Side chain swaps in an antibody against a Nocardiopsis protein

The target, a peptidoglycan binding-like domain-containing protein from Nocardiopsis: MSTFEIIASNGQEVDWDNPVPRWGFTDGADSFVDEVAYQDGDTITDAVVRFQQAGKLPTGEVSVGERERCDVDWVHKDHPHRYRVTVTE

The starting antibody Fv: VH: QVQLQESGPGLVAPSQSLSITCTVSGFSLTKRVVNWVRQPPGKGLEWLGMIYSGGIKRYNSALKSRLSISKDNSKSQVFLKMNSLHTDDTARYYCARSKGTYMNYWGQGTTLTVSS VL: DIVLTQSPASLSASVGETVTITCRASGNVVGEVAWYQQKQGKSPQLLVYSADYLLDGVPSRFSGSGSGTQYSLKINSLQPEDFGSYYCQHAFSHPFTFGGGTKLEIK

Co-folded model of the target and the binder:
């Protein structure tokens, strides 16, 4: 059982002038371990699947447990939370 | 100003096919998601499906075999097609633009009646 | 698919009263819930998204709350323009589904 946090970034933490949104994940650190593309209309489940299809999260049953408001200025406004995700292999 | 307007045939016989066009203005279909929702008379809302800016589609599980959503970005049009119509498909059909996953702009809807 | 069950299905209330409408999900939707208002003969209008974010221009007498499988829309001090139907919708996964609706009528 592995636990991760997923956050949607608007991309401003990388490029203020030409931001490109993305989903990032962390295992408890302040920086992203890895990332995948963000598409308008994505659900949190779309993000998890995209990470799994890219080989960046373990395959297995996914549980999105809780979410918490994310107040950083680069968080994507359409998903302004950090999501706790657990993968059971 | 964001606007969506549905147009369709109004009346269709059972077993025939439906084609409804959503014409949009005030935003680009290359940047936003459009959803289809229907409402039978006197009943609740039923999500039918959506098309992402890049062309990927998602459908209502129960209707997936009969539905097709497509678009023409250059004409600012989204199309809903439904095969094998029943009288139960009688409803008002809406298109709606999402902000993220929530439908914040809706068309006025167009009524489809499926009757002999 | 996630099923949303709204209660009550119908509610009568007077102008000035406070009402609460509930939406129960068949699985955890982690706050990915929206509320829509539909006045008779009109298209639905988004009121609340992501459980408790109020859309700009919506009166502050509306508020959303909830977590997990239980969500609520609260309307303080009802006004004449608030009567109509209310729907919850989840956006946790595809397909999106709506609740069955709550008809709010004048008493």
């Amino acid at each position: 059982m592995s636990t991760f946090e997923i956050i949607a970034s608007n991309g401003q933490e990388v490029d203020w002038d030409n931001p490109v949104p993305r989903w990032g994940f962390t295992d408890g650190a302040d920086s992203f371990v890895d990332e995948v593309a963000y598409q308008d209309g994505d659900t949190i489940t779309d993000a998890v699947v995209r990470f799994q299809q890219a080989g960046k999260l373990p395959t297995g049953e996914v549980s999105v447990g809780e979410r918490e408001r994310c107040d950083v200025d680069w968080v994507h406004k359409d998903h302004p939370h950090r999501y706790r995700v657990t993968v059971t292999e | 100003q964001v606007q969506l307007q549905e147009s369709g045939p109004g009346l269709v016989a059972p077993s025939q096919s439906l084609s409804i066009t959503c014409t949009v203005s005030g935003f680009s279909l290359t940047k936003r998601v459009v959803n289809w929702v229907r409402q039978p008379p006197g009943k609740g809302l039923e999500w039918l499906g959506m098309i992402y800016s890049g062309g990927i589609k998602r459908y209502n599980s129960a209707l997936k075999s009969r539905l097709s959503i497509s678009k023409d970005n250059s004409k600012s049009q989204v199309f809903l097609k439904m095969n094998s119509l029943h009288t139960d498909d009688t409803a008002r059909y809406y298109c709606a633009r999402s902000k993220g996953t929530y439908m914040n702009y809706w068309g006025q809807g167009t009524t489809l009646t499926v009757s002999s | 698919d996630i099923v949303l069950t709204q209660s009550p299905a119908s509610l009568s209330a007077s102008v000035g009263e406070t009402v609460t409408i509930t939406c129960r999900a068949s699985g955890n939707v982690v706050g990915e819930v929206a509320w829509y208002q539909q006045k008779q003969g009109k298209s639905p209008q988004l009121l609340v998204y992501s459980a408790d974010y109020l859309l700009d221009g919506v009166p502050s007498r509306f508020s959303g709350s909830g977590s997990g499988t239980q969500y609520s829309l609260k309307i303080n001090s009802l006004q004449p323009e608030d009567f109509g139907s209310y729907y919850c919708q989840h956006a946790f996964s595809h397909p999106f589904t709506f609740g069955g609706g709550t008809k709010l009528e004048i008493k």

The site spans the target's loop and helix from Gln39 to Arg50, strand residues from Val64 to Arg69, and a stretch from Asp78 to Tyr83. Numbering runs sequentially along each chain, not by an antibody scheme. All structures and binding outcomes here are predicted, and none is measured. Each round is compared with the baseline, the best design so far.

Problem: What happens when light Leu55 goes to Gly and light Ser93 to Glu?

Solution: The pair is expected to help and becomes the baseline. Position 55, in CDR-L2, has no lasting target contact either way, and Glu93 in CDR-L3 rests against target Thr45 as serine does. The contacts do not explain the gain, and neither swap can claim it alone.

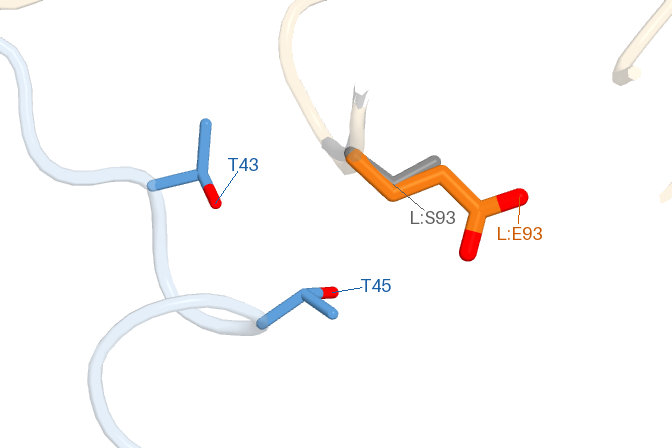
Light Ser93 to Glu near target Thr43 and Thr45, with the old side chain gray, the new one orange and the target blue. In every panel, a dashed line is a polar contact in that particular model; the description keeps to bonds found in a majority of the models.

Problem: How do light Gly31 to Thr and light Ser50 to Ala fare?

Solution: They score far below the baseline and are dropped. Gly31 in CDR-L1 hydrogen-bonds to target Arg67 through its backbone, and Ser50 in CDR-L2 through both backbone and side chain. After the swaps, the model cannot place the antibody reliably. Threonine may crowd the arginine, and alanine lacks serine's hydroxyl, so either could be responsible.

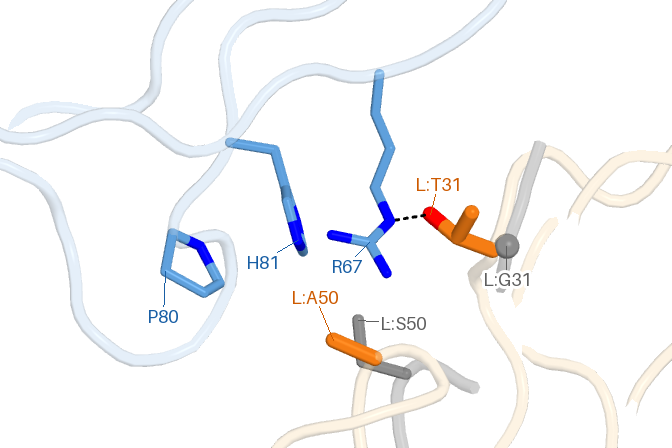
Light Gly31 to Thr and Ser50 to Ala, with target Arg67, Pro80 and His81.

Problem: What does heavy Asn104 to Asp do?

Solution: The prediction is about level, so asparagine stays. Neither side chain keeps contact with the target from this CDR-H3 position. Elsewhere, heavy Arg32 gains a salt bridge to target Asp40 while heavy Tyr52 loses its hydrogen bond to the target Gly41 backbone, changes that may offset each other.

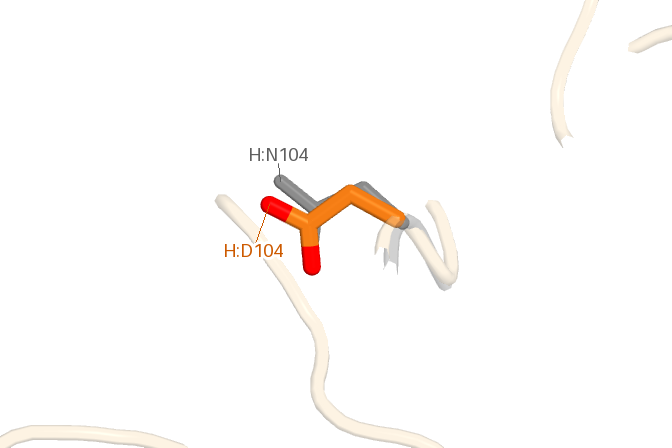
Heavy Asn104 to Asp, with no target residue close enough to draw.

Problem: What about heavy Tyr52 to Arg with heavy Gly54 to Asn, both in CDR-H2?

Solution: This design comes out ahead in the prediction and is the new baseline. Tyr52 lies against target Asp40 and Gly41, hydrogen-bonding to the Gly41 backbone and to Asp46. Arg52 bonds to the backbones of Asp40 and Gly41 and forms salt bridges with Asp42 and Asp46, though it nears the like charge of target Arg50.

Asn54 grazes target Gln39, where glycine makes no contact, and heavy Val33 settles against target Asp40. A positive side chain plausibly suits this acidic patch, but the round does not separate the swaps.

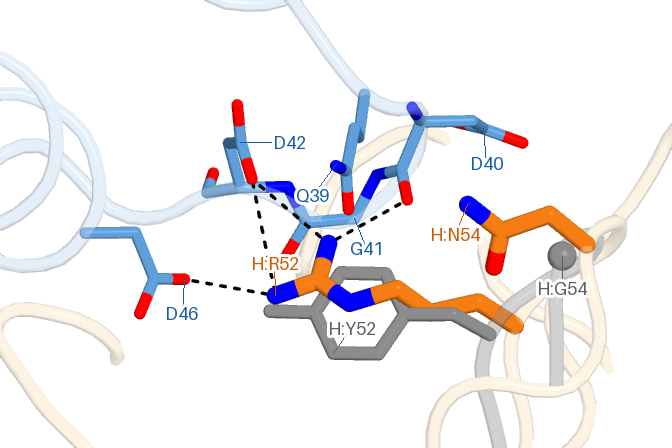
Heavy Tyr52 to Arg and Gly54 to Asn, with target Gln39, Asp40, Gly41, Asp42 and Asp46.

Problem: How does light Glu93 to Ile compare?

Solution: It is less likely to bind, by the model, so glutamate stays. Both residues lean on target Thr45, leaving the contacts uninformative. A branched, nonpolar side chain may suit this spot less well than a polar one.

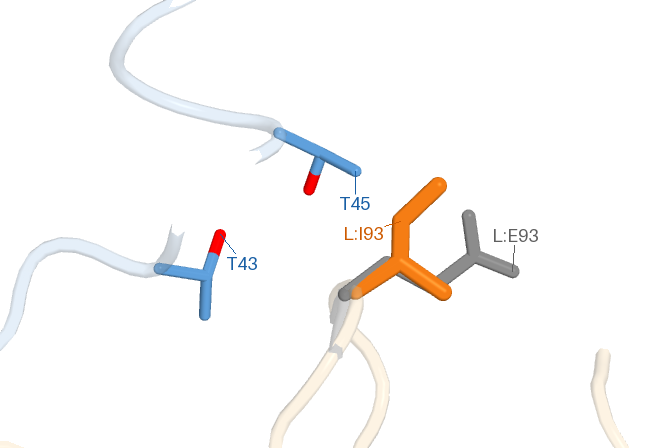
Light Glu93 to Ile beside target Thr43 and Thr45.

Problem: What follows from heavy Arg52 to Leu and light Glu93 to Asp?

Solution: The pair is expected to hurt and is set aside. Leucine only brushes target Asp40, giving up arginine's salt bridges and backbone hydrogen bonds, while Asp93 still meets target Thr45. Heavy Lys99 keeps touching target Asp78 but loses their salt bridge, and heavy Thr101 leaves target Gly41. Losing arginine is the likelier cause, since leucine offers the acidic patch no charge.

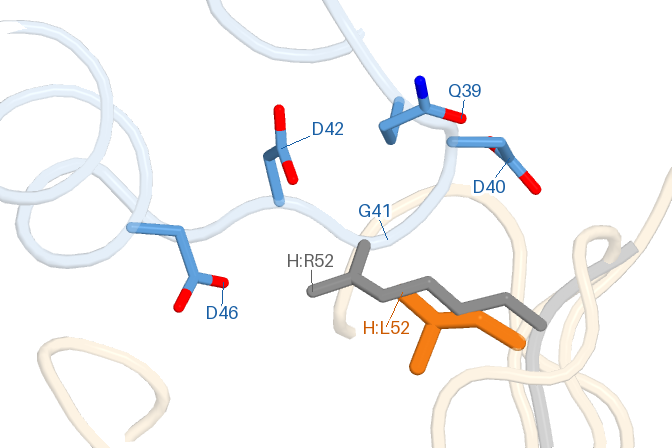
Heavy Arg52 to Leu, with target Asp40, Gly41, Asp42 and Asp46.

Problem: Where do light Val30 to Ala and light Glu93 to Gln lead?

Solution: The design falls far behind in the prediction and is not kept. Val30 in CDR-L1 nestles against target Val64, Gly65 and Tyr83, and its backbone bonds to Arg67. Alanine makes only glancing contact, whereas Gln93 stays on target Thr45. Nearby hydrogen bonds shift, and heavy Lys99 again loses its salt bridge. Reduced hydrophobic packing probably matters, although glutamine may contribute.

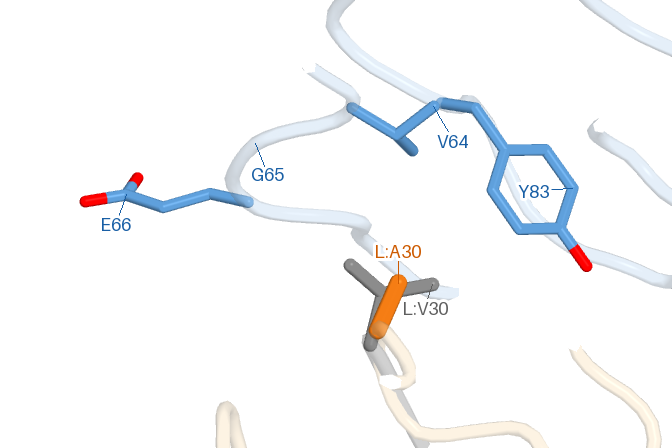
Light Val30 to Ala, with target Val64, Gly65, Glu66 and Tyr83.

Problem: What is the effect of heavy Val33 to Ile with light His94 to Tyr?

Solution: Together they score below the baseline, which stands. Ile33 in CDR-H1 touches target Asp40 as valine does. In CDR-L3, His94 only skims target Gly41, Thr43 and Asp46, while tyrosine presses against Asp46 and hydrogen-bonds to it. Light Val30 also gains contacts, but heavy Lys99 loses its bridge to target Asp78. The added bulk may shift the fit, so extra contacts are no guarantee of a better prediction.

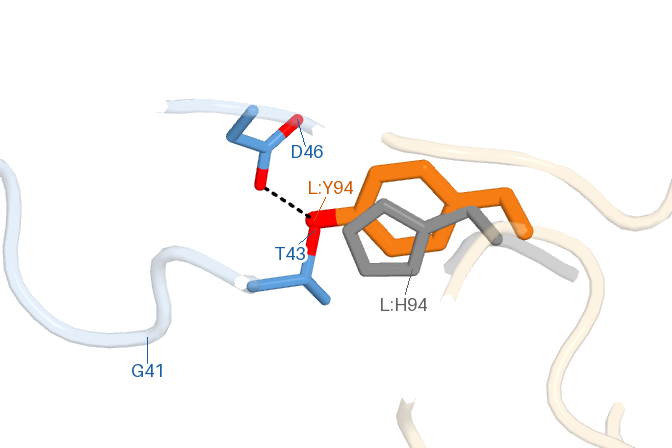
Light His94 to Tyr, with target Gly41, Thr43 and Asp46.

Problem: How does the model respond to light Glu32 to Ser?

Solution: The swap is expected to hurt badly, and glutamate remains. From CDR-L1, Glu32 forms a salt bridge with target Arg67 and both touches and hydrogen-bonds to target Tyr83. Short, uncharged serine hardly reaches Arg67. Light Val30 now leans on Arg67 but loses its backbone bond there, and heavy Arg58 and Lys99 lose their bridges to target Asp46 and Asp78. Glutamate thus seems to steady the wider interface.

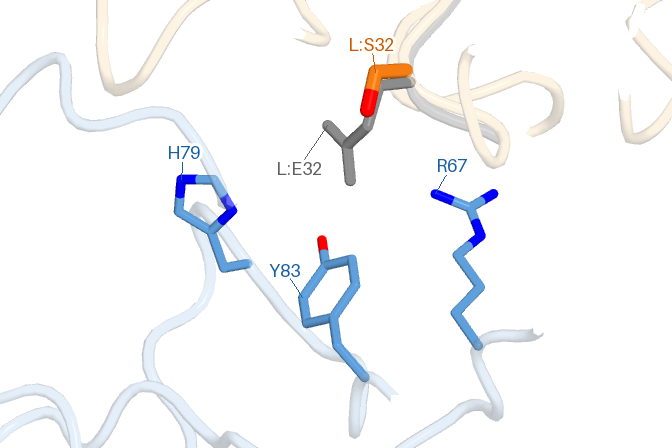
Light Glu32 to Ser, with target Arg67, His79 and Tyr83.

Problem: What comes of heavy Gly100 to Glu and light Tyr53 to Asn?

Solution: This design is much less likely to bind, by the model, and is discarded. Gly100 in CDR-H3 has only faint contacts, whereas glutamate puts a negative charge against target Asp78. Tyr53 in CDR-L2 hydrogen-bonds to target Arg69 and covers Arg69, Pro80 and His81, but asparagine just grazes Arg69. The heavy Arg58 and Lys99 salt bridges also vanish. Repulsion and lost packing are both plausible causes.

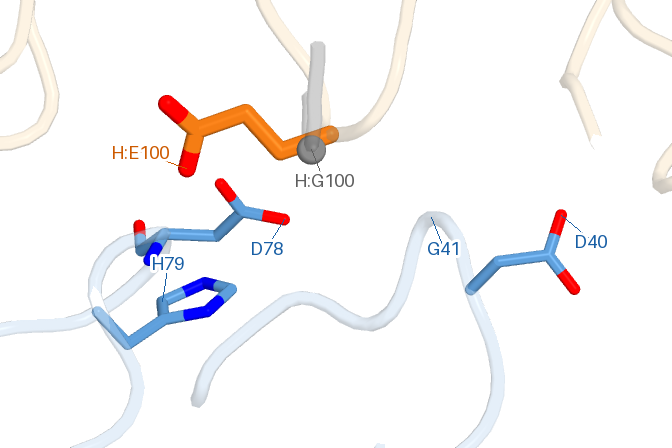
Heavy Gly100 to Glu, with target Asp40, Gly41, Asp78 and His79.

Problem: What does heavy Ile56 to Gly change?

Solution: It scores above the baseline and is carried forward. Isoleucine in CDR-H2 only brushes target Gln39, and glycine has no lasting contact. Heavy Arg52 now lies against Gln39, while light Tyr53 leaves target Pro80. Removing the side chain may give the arginine room or let its loop relax.

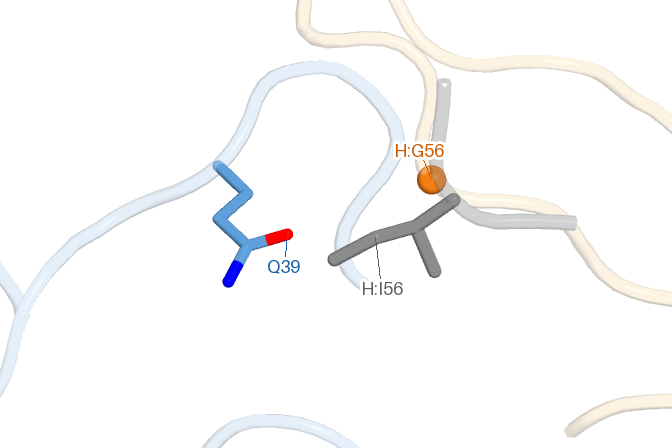
Heavy Ile56 to Gly near target Gln39.

Problem: How does heavy Asn104 to Asp fare on this baseline?

Solution: It is again expected to make little difference and is not adopted. Neither residue engages the target, which probably explains why the charge matters so little.

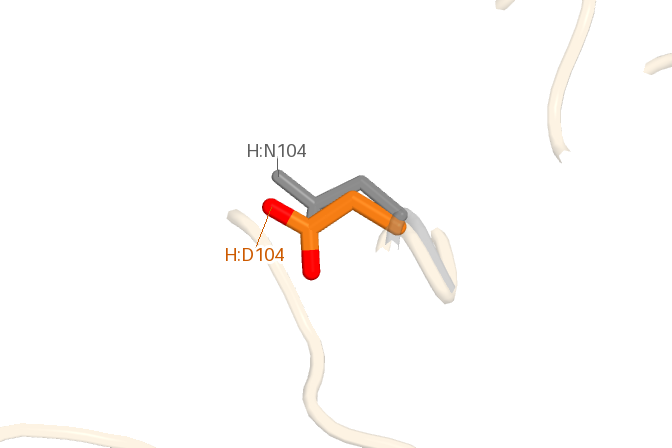
Heavy Asn104 to Asp, with no target residue within drawing range.

Problem: What happens with heavy Arg52 to Gly?

Solution: It comes out behind in the prediction, so arginine stays. Glycine forfeits the contact with target Gln39, the Asp40 backbone bond and the bridges to Asp42 and Asp46. This lone swap suggests that those interactions outweigh any repulsion from target Arg50.

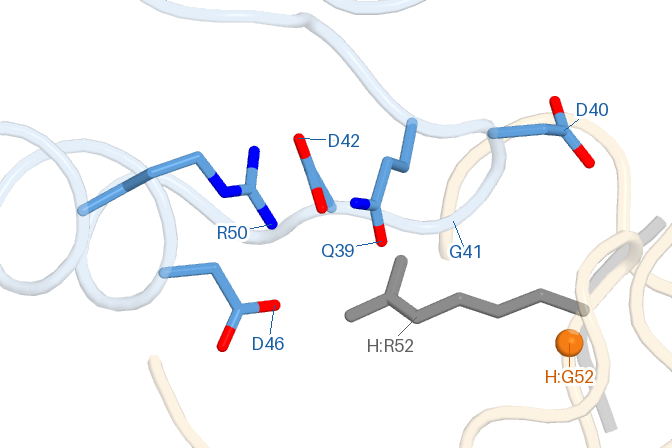
Heavy Arg52 to Gly, with target Gln39, Asp40, Asp42, Asp46 and Arg50.

Problem: What does light Glu93 to Asp do alone?

Solution: It scores about even with the baseline, which keeps glutamate. The shorter acid still rests on target Thr45, so length seems unimportant. This also points to leucine as the trouble in the earlier pairing with heavy Arg52 to Leu.

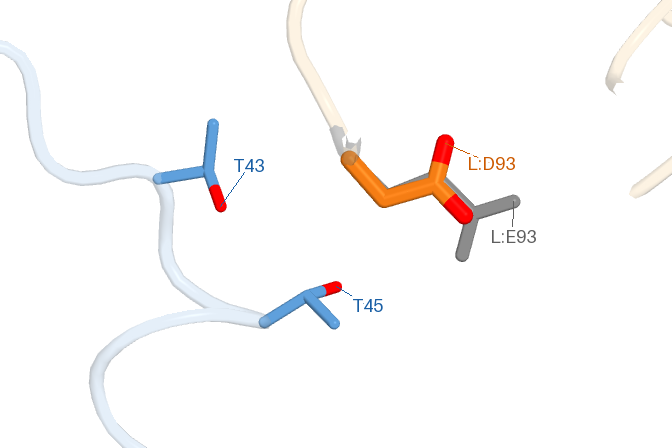
Light Glu93 to Asp beside target Thr43 and Thr45.

Problem: How do heavy Lys31 to Leu and light Tyr53 to His compare?

Solution: They are expected to hurt and are not kept. Heavy position 31, in CDR-H1, only skims target Asp40 either way. Histidine preserves the hydrogen bond to target Arg69 but loses tyrosine's packing against Arg69 and His81. The smaller ring may be responsible, though removing a positive charge near Asp40 could also count.

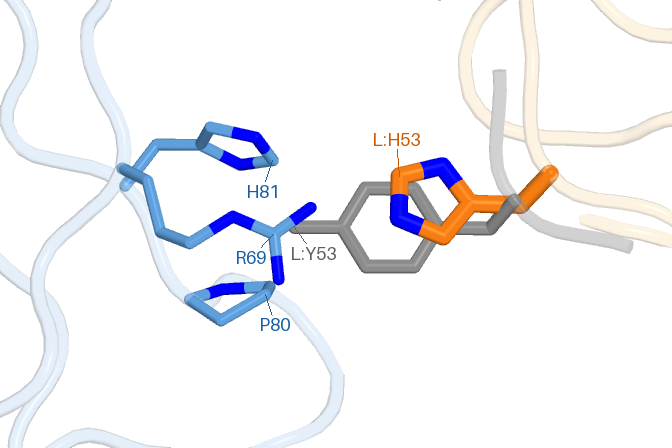
Light Tyr53 to His, with target Arg69, Pro80 and His81.

The best design carries heavy Tyr52 to Arg, Gly54 to Asn and Ile56 to Gly, plus light Leu55 to Gly and Ser93 to Glu. It scores far above the start, with a confidently predicted interface.

Its sequence: VH: QVQLQESGPGLVAPSQSLSITCTVSGFSLTKRVVNWVRQPPGKGLEWLGMIRSNGGKRYNSALKSRLSISKDNSKSQVFLKMNSLHTDDTARYYCARSKGTYMNYWGQGTTLTVSS VL: DIVLTQSPASLSASVGETVTITCRASGNVVGEVAWYQQKQGKSPQLLVYSADYLGDGVPSRFSGSGSGTQYSLKINSLQPEDFGSYYCQHAFEHPFTFGGGTKLEIK

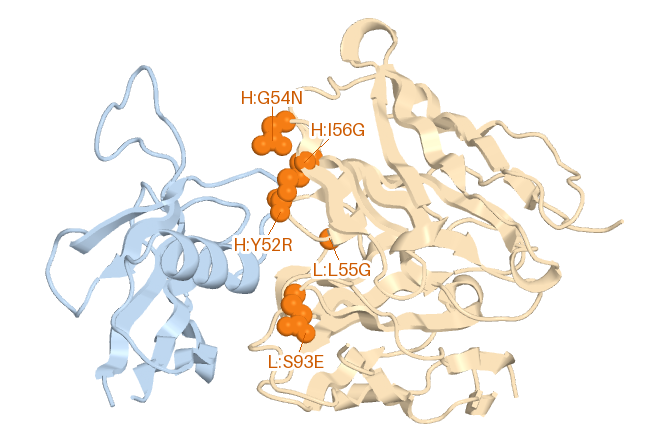
The whole final complex, with the target pale blue, the binder pale orange and side chains that differ from the start as orange spheres.

The predictions favor matching the target's charges patch by patch. Target Asp42 and Asp46 suit arginine at heavy 52, with heavy Arg58 also bridging to Asp46 and glycine nearby at heavy 56. Target Arg67 suits glutamate at light 32, supported by hydrogen bonds from light Gly31 and Ser50.

Around these charges, the modelled interface relies on light Val30 against target Val64 and Tyr83, and light Tyr53 against target Arg69 and His81. Light Phe92 and Phe96, never swapped, cover target Ile44 and Thr43 respectively. Beside target Thr45, either acid serves at light 93.

The predictions argue against leucine or glycine at heavy 52, serine at light 32 and isoleucine at light 93. Paired swaps also counsel caution about shrinking light 30 or 53, altering light 31 and 50, enlarging heavy 33 and light 94, or placing an acid next to target Asp78.